# Mutating an antibody Fv against an ADF-H domain-containing protein

The target was an ADF-H domain-containing protein from Bilateria.

Target sequence: MALNVKVCEIDPDLKKKLKEFRFRKSHNNAAVIMKIDRAKQLVHLDEILEDINVDQLRESLPDHQPRFVVYSYKLDHDDGRISYPLCFIFITPPDCKPELQMMYAGTKLSLVKEADLTKVFEIRLLEELTEEWLHEKLGKR

Starting Fv, numbered sequentially along each chain: VH: QVQLVQSGAEVKKPGASVKVSCKAFGYTFTKRRFHWVRQAPGQGLEWVGWIQPKSGRTNYAQKFQGRVTMTRDTSISTAYMELSRLRSDDTAVYYCARAKTTETPLEIWGQGTMVTVSS VL: DIQMTQSPSSVSASVGDRVTIACRASESIFDDLNWYQQRPGKAPQLLIYAANYLQSGVPSRFSGSGSGTDFTLTINSLQPEDFATYYCQQSYGRRGTFGGGTKLEIK

This is the structural model for those sequences.
């Protein structure tokens, strides 16, 4: 238990968007980007991006502020199977303001539970967000 | 050292098009979105839209949909805004500005390009 | 697009005064509100982003507050260089609507 850690509430509209995203019928690369409103202590939608590869996702993320991302990635397995794993990615660049970093860190678990996701990854440097890295994390052979 | 330098003033007739350029110096051109903002004489700031230089993705203010086209040339680190079917109320200074991140805080601004539309 | 309403349209004040400028969004923009200063004949300059984060190099006499729909810019102890026009801008959803501006004039 982290004492004095601020845990942000989840915007009801974001909850709806996450549910819709989890049960989507579309077979594409897509992302839900989320950020915190510090004054309201509320995590909310930043942007939904459709048809976005890993490099384009990296381009859409700030390099000195944290973000939460749910990413639907089209994974081509070596045996020819195709799957669409949902990845929760917590991005915490080293230059973040400490107050903001603490709010994100304190909120991560509740947001992961709300998103109902099991593939949870952290990145401190945006340069780490590559297709090679994602394949390693997803166990692609 | 980070700097945005815009093309020079333009005088155009109604119905014509204008293309303003914005050349970036001192940073990696493709890492930040470029925005275009205009200001008519004696008036406030009006957002026109943005372009992401790496992907070429754009987002335009509703007022300008169908008349504005934003492009870039990454080999010369230059962004462009073209406005067509000009009218006299398009007379304004047109600024390019670089976003601080992928968000819209406009950290670095060009010097402005005066576009005058008159018959 | 989200409409941004800025008030007052102009303010007369003296060096050393405290000035407060208001900005209201037509719907919640959370904390995605930025403030700019524009001196006559110059391009705008970023003062504050994300409602209350001070841009690098901006004096601490500038501060911002608010979230949701109502925001304020406060300038404590006005200096001669602060007489300019101030604009708010919403940046929620990566779009960028400006308020109408507030001209700060020397009394």
């Amino acid at each position: 238990m982290a004492l004095n850690v601020k845990v942000c509430e989840i915007d009801p509209d974001l909850k709806k968007k996450l549910k819709e995203f989890r049960f989507r019928k579309s077979h594409n690369n897509a992302a839900v980007i989320m950020k915190i409103d510090r004054a309201k202590q509320l995590v909310h939608l930043d942007e939904i991006l459709e048809d976005i590869n890993v490099d384009q996702l990296r381009e859409s993320l700030p390099d000195h502020q944290p973000r939460f991302v749910v990413y639907s990635y089209k994974l081509d397995h070596d045996d020819g199977r195709i799957s669409y794993p949902l990845c929760f990615i917590f991005i915490t660049p080293p230059d973040c303001k400490p107050e903001l970093q603490m709010m994100y860190a304190g909120t991560k678990l509740s947001l992961v539970k709300e998103a109902d996701l099991t593939k949870v990854f952290e990145i401190r440097l945006l340069e780490e967000l590559t297709e090679e890295w994602l394949h390693e994390k997803l166990g692609k052979r | 050292q980070v700097q945005l330098v815009q093309s020079g003033a333009e005088v155009k007739k109604p119905g014509a098009s204008v293309k303003v350029s914005c050349k970036a110096f001192g940073y990696t051109f493709t890492k930040r979105r470029f925005h275009w903002v205009r200001q008519a004489p004696g008036q406030g700031l009006e957002w026109v839209g943005w372009i992401q230089p790496k992907s070429g993705r754009t987002n335009y203010a509703q007022k300008f949909q169908g008349r504005v086209t934003m492009t870039r040339d990454t080999s010369i680190s230059t962004a462009y805004m073209e406005l067509s079917r000009l009218r006299s109320d398009d007379t304004a200074v047109y600024y390019c500005a670089r976003a601080k991140t992928t968000e819209t805080p406009l950290e670095i601004w060009g010097q402005g390009t005066m576009v005058t539309v008159s018959s | 697009d989200i409409q941004m309403t800025q008030s007052p349209s102009s303010v007369s004040a003296s060096v050393g005064d405290r000035v407060t400028i208001a900005c209201r969004a037509s719907e919640s923009i959370f904390d995605d509100l930025n403030w700019y200063q524009q001196r006559p004949g110059k391009a705008p300059q970023l003062l504050i982003y994300a409602a209350n984060y001070l841009q690098s190099g901006v004096p601490s006499r500038f501060s911002g507050s608010g979230s949701g729909t109502d925001f304020t810019l406060t300038i404590n102890s006005l200096q001669p260089e602060d007489f300019a026009t101030y604009y708010c801008q919403q940046s929620y959803g990566r779009r960028g609507t400006f308020g109408g501006g507030t001209k700060l004039e020397i009394k």

All structures and changes in binding described here were predicted by a computational model, and none was measured.

## 1. VL Y53F

Predicted affinity decreased with VL Y53F, in CDR-L2. The tyrosine had hydrogen-bonded to target Arg38 and packed against both Arg38 and Lys97. Phenylalanine lacks the hydroxyl, so losing that bond was a plausible cause, although the variant could not be modelled reliably. The starting design was retained.

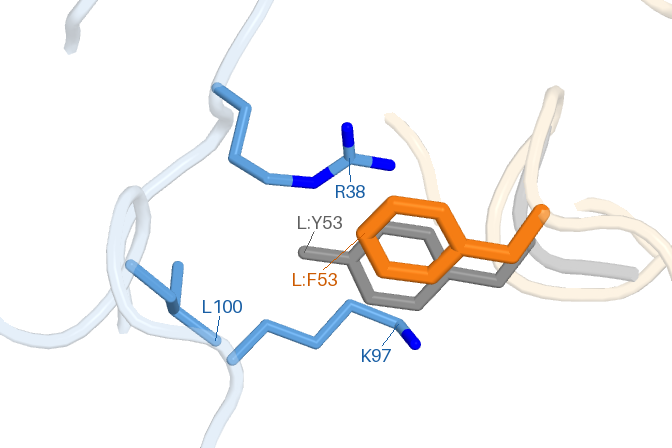
VL Y53F, with the old side chain in gray, the new one in orange, and target Arg38, Lys97 and Leu100 in blue. The close-ups each come from a single predicted structure, whose polar contacts are dashed; the text goes by what most predictions agree on, which may be fewer bonds.

## 2. VL Y53W

At the same position, VL Y53W increased predicted affinity. Tryptophan gave up the hydrogen bond, but still lay against target Arg38 and Lys97 and also reached Leu100. Its larger ring system probably repaid the loss with extra nonpolar contact, which phenylalanine may have been too small to supply. This variant became the best design so far.

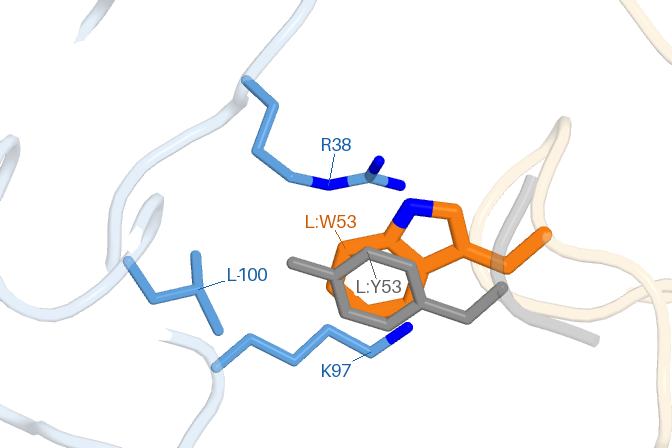
VL Y53W beside target Arg38, Lys97 and Leu100.

## 3. VH T101S

The CDR-H3 mutation VH T101S increased predicted affinity and was carried forward. In the best design so far, the threonine had made no stable target contact. Serine packed against target Pro62 and hydrogen-bonded to the backbone of Asp63. Removing the methyl group may have let the hydroxyl settle closer to this target loop.

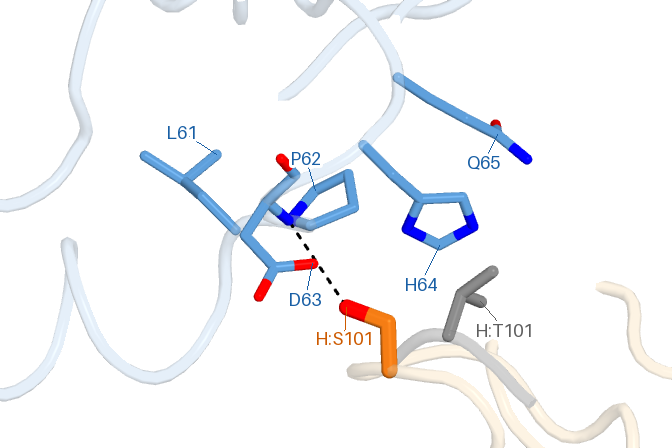
VH T101S with target residues Leu61 to Gln65.

## 4. VL R94G

VL R94G, in CDR-L3, left predicted affinity about the same and was not kept. Arginine had formed salt bridges with target Asp46 and Glu47 and a hydrogen bond to the backbone of Ser60, whereas glycine made no lasting contact. The arginine had also sat near target Arg67, so repulsion and the cost of shedding water may have offset its favorable interactions.

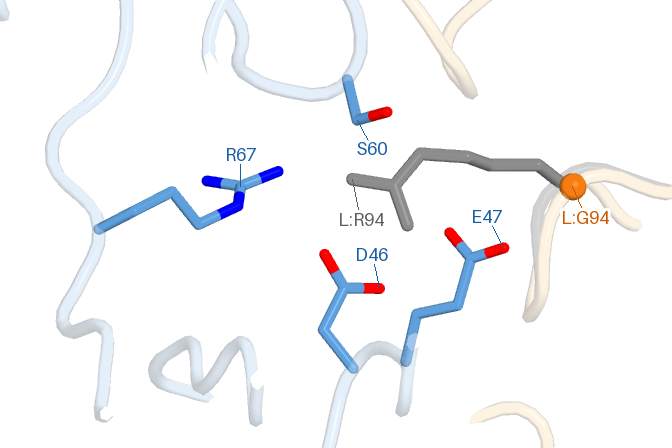
VL R94G with target Asp46, Glu47, Ser60 and Arg67.

## 5. VH E103Y

Predicted affinity decreased sharply with VH E103Y, in CDR-H3. Glutamate had paired with two positive target residues, Lys35 and Arg67. The variant gave no dependable structure, but a bulky, neutral ring was presumably a poor fit between these charges. Glutamate was retained.

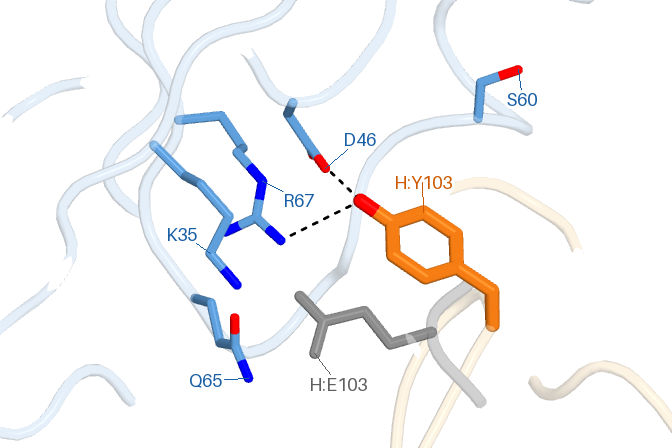
VH E103Y among target Lys35, Asp46, Ser60, Gln65 and Arg67.

## 6. VH E103D

With VH E103D, predicted affinity was essentially unchanged, and glutamate again stayed. Aspartate, one methylene shorter, no longer held the salt bridges to target Lys35 and Arg67. Their loss alone therefore seemed unlikely to explain the tyrosine result. Aspartate may have preserved a longer-range attraction, or simply avoided the crowding of a ring.

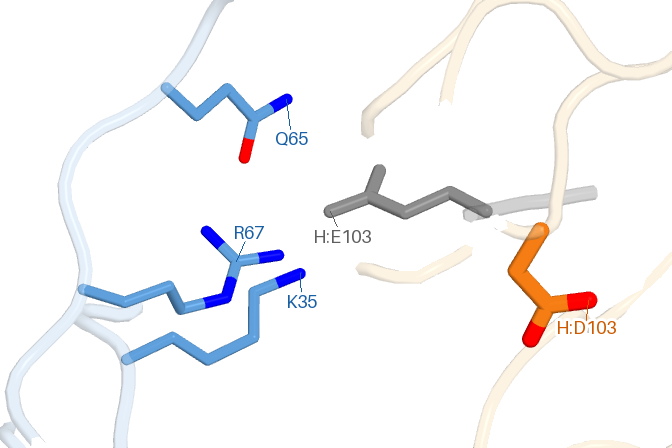
VH E103D with target Lys35, Gln65 and Arg67.

## 7. VL Y92R

An increase in predicted affinity followed VL Y92R, in CDR-L3. Tyrosine had hydrogen-bonded to the backbone of target Leu45. Arginine kept a bond there and added one to His44, suggesting that its long side chain and multiple donors suited this target strand. The mutation joined the best design so far.

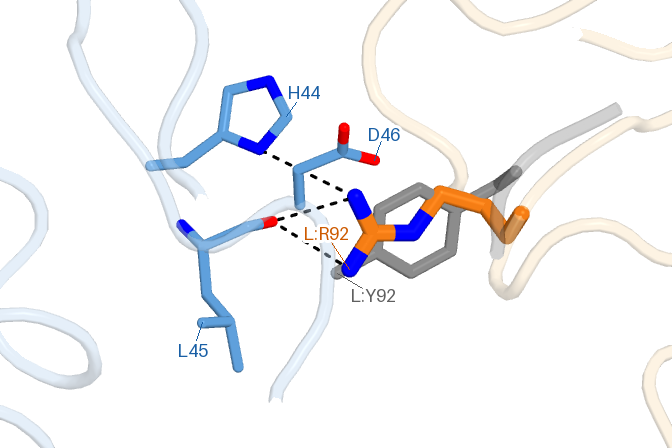
VL Y92R beside target His44, Leu45 and Asp46.

## 8. VL R92T

Replacing that arginine through VL R92T decreased predicted affinity. The hydrogen bonds to target His44 and the Leu45 backbone both disappeared, and no stable contact replaced them. Threonine can donate a hydrogen bond, but was probably too short to span the gap that tyrosine and arginine had crossed. Arginine remained.

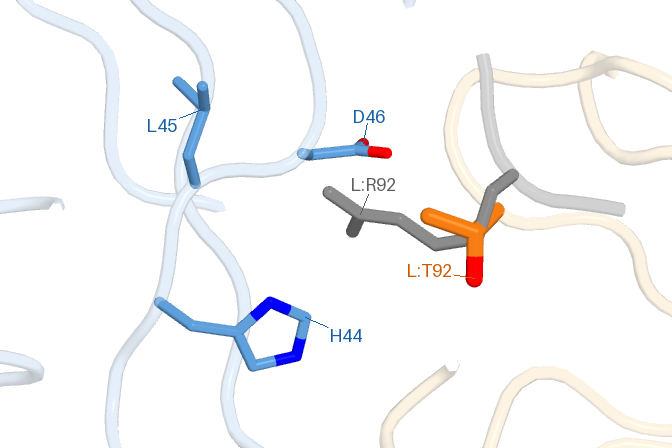
VL R92T beside target His44, Leu45 and Asp46.

## 9. VH K54L

In CDR-H2, VH K54L made little difference to predicted affinity and was set aside. Lysine had been close to the like charge of target Arg58, while leucine only grazed Glu59. Any repulsion relieved was apparently small, perhaps because water had already screened the two flexible side chains.

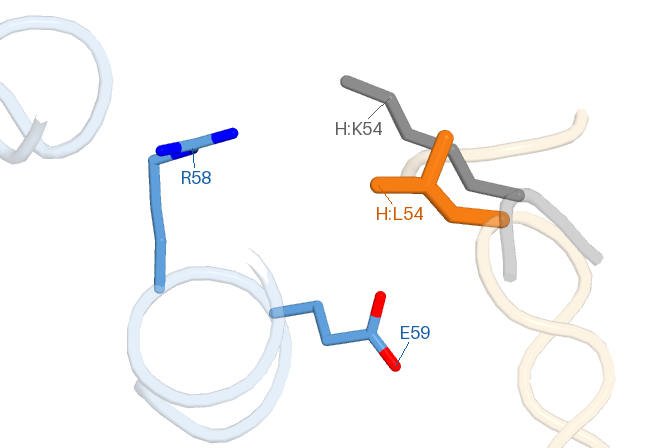
VH K54L with target Arg58 and Glu59.

## 10. VL R94W

VL R94W decreased predicted affinity and was discarded. Tryptophan packed against target Glu47 and hydrogen-bonded to it, replacing arginine's salt bridges to Asp46 and Glu47 and its bond to the Ser60 backbone. Nearby, VL Arg92 lost its hydrogen bond to target His44. Since glycine had been tolerated here, disruption by the large ring was a likelier cause than the missing salt bridges.

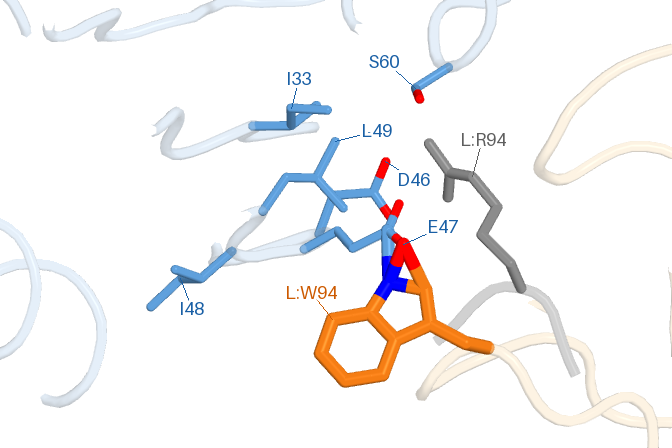
VL R94W with target Ile33, Asp46 to Leu49, and Ser60.

## 11. VH P105I

Predicted affinity increased with VH P105I, in CDR-H3, making this variant the best design so far. Neither proline nor isoleucine made a persistent target contact, so direct interactions did not explain the gain. Elsewhere, VH Arg57 acquired a salt bridge with target Glu59. Releasing proline's backbone constraint may have adjusted the loop and the seating of the Fv.

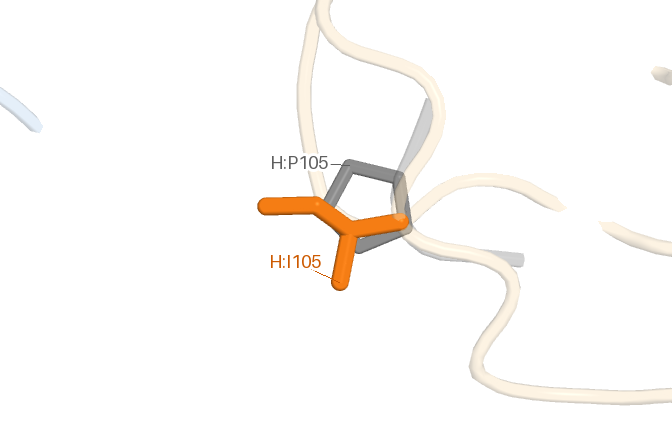
VH P105I, with no target residue near enough to be drawn.

## 12. VH R32Q

The CDR-H1 mutation VH R32Q left predicted affinity roughly level and was not adopted. Arginine had formed a salt bridge with target Asp63, and glutamine made no stable contact in its place. That ion pair apparently contributed little overall, as can happen when both charges interact nearly as well with water.

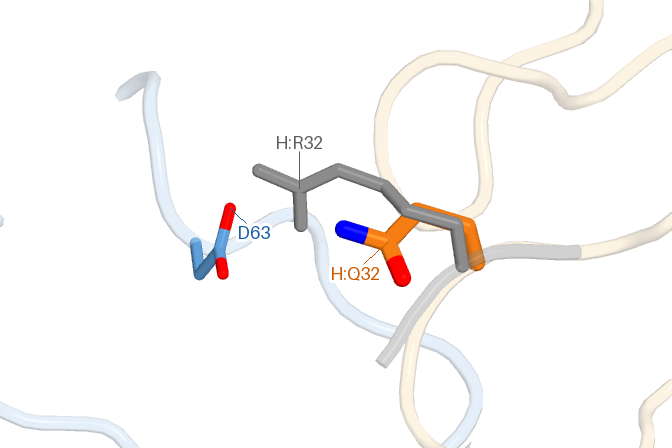
VH R32Q with target Asp63.

## 13. VL D31W

A large decrease in predicted affinity accompanied VL D31W, in CDR-L1. Aspartate had formed a salt bridge with target Arg38 while resting against Asp37, despite their shared negative charge. The variant could not be placed on the target with confidence, leaving lost charge pairing and added bulk as tentative explanations. Aspartate was kept.

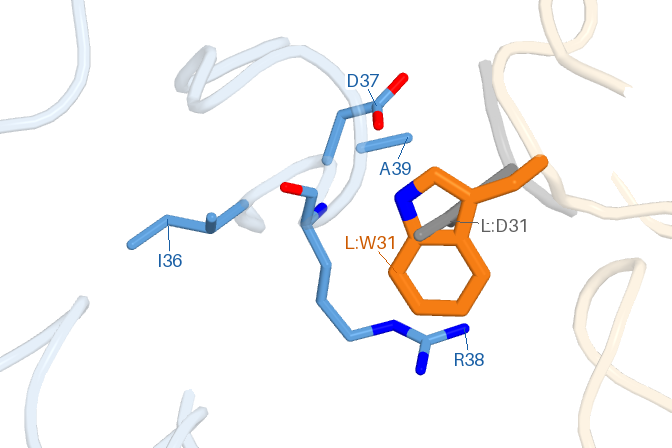
VL D31W with target Ile36, Asp37, Arg38 and Ala39.

## 14. VL D31Y

VL D31Y also decreased predicted affinity steeply and was dropped. Tyrosine packed against target Lys35 and Asp37 and hydrogen-bonded to the Ile36 backbone, while VH Arg57 gained contact with target Gln56. However, the salt bridge to target Arg38 vanished, as did the hydrogen bond from VL Ser67 to target Asp37. Both aromatic variants suggested that a small acid fitted this polar network better than a ring, even one that made new contacts.

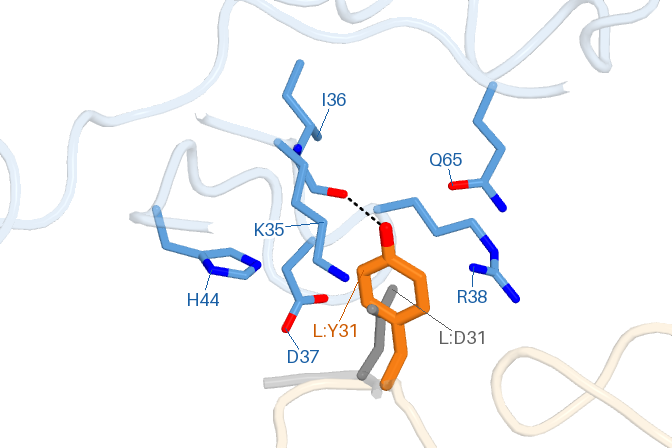
VL D31Y with target Lys35 to Arg38, His44 and Gln65.

## 15. VH R57K

Predicted affinity held about steady with VH R57K, in CDR-H2. Arginine had made a salt bridge with target Glu59 and a hydrogen bond to Ser60, whereas lysine only brushed Glu59. Either a nearby positive charge sufficed or these bonds added little, which cautioned against crediting the VH P105I gain to that salt bridge alone. Arginine stayed.

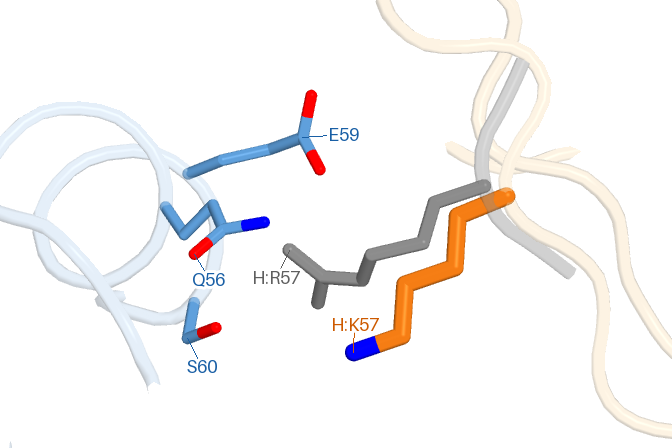
VH R57K with target Gln56, Glu59 and Ser60.

## The final design and what the predictions favor

The best design overall was variant 11, which combined VH T101S+P105I with VL Y53W+Y92R. Its predicted affinity was far higher than that of the starting design, and its interface was modelled with confidence.

Final sequence: VH: QVQLVQSGAEVKKPGASVKVSCKAFGYTFTKRRFHWVRQAPGQGLEWVGWIQPKSGRTNYAQKFQGRVTMTRDTSISTAYMELSRLRSDDTAVYYCARAKSTETILEIWGQGTMVTVSS VL: DIQMTQSPSSVSASVGDRVTIACRASESIFDDLNWYQQRPGKAPQLLIYAANWLQSGVPSRFSGSGSGTDFTLTINSLQPEDFATYYCQQSRGRRGTFGGGTKLEIK

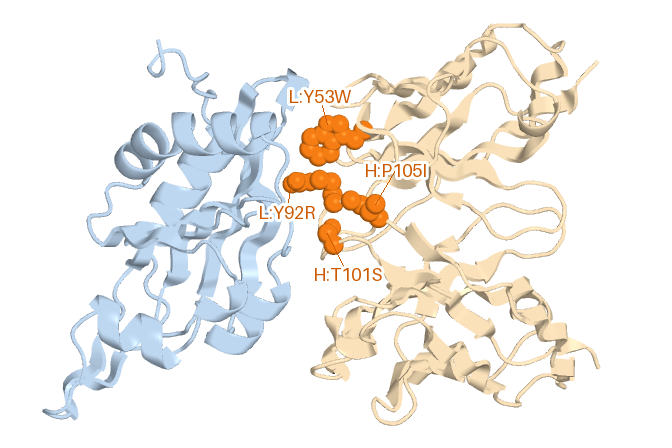
The final complex, with the target in pale blue, the binder in pale orange, and side chains that differ from the start as orange spheres.

On VL, the predictions favor a broad aromatic at position 53, where tryptophan covered target Arg38, Lys97 and Leu100. They also favor a long hydrogen-bond donor at VL 92 to reach target His44 and the Leu45 backbone, and aspartate over large aromatics at VL 31, opposite target Arg38. VL Phe30, Asp32, Ala50, Asn52 and Ser67 contacted the same region, but their importance was not tested.

On VH, the predictions favor a small serine at position 101 beside target Pro62, either acid at 103 near target Lys35 and Arg67, and isoleucine over proline at 105, probably for an indirect effect. VH 32, 54 and 57 each tolerated the one replacement tried, and VL 94 tolerated glycine, so a modelled salt bridge did not always mark an essential residue.

The predictions weigh most heavily against replacing the acids at VL 31 and VH 103 with bulky aromatics. They also disfavor tryptophan at VL 94, a short threonine at VL 92, and phenylalanine at VL 53, which offers neither tyrosine's hydroxyl nor tryptophan's reach.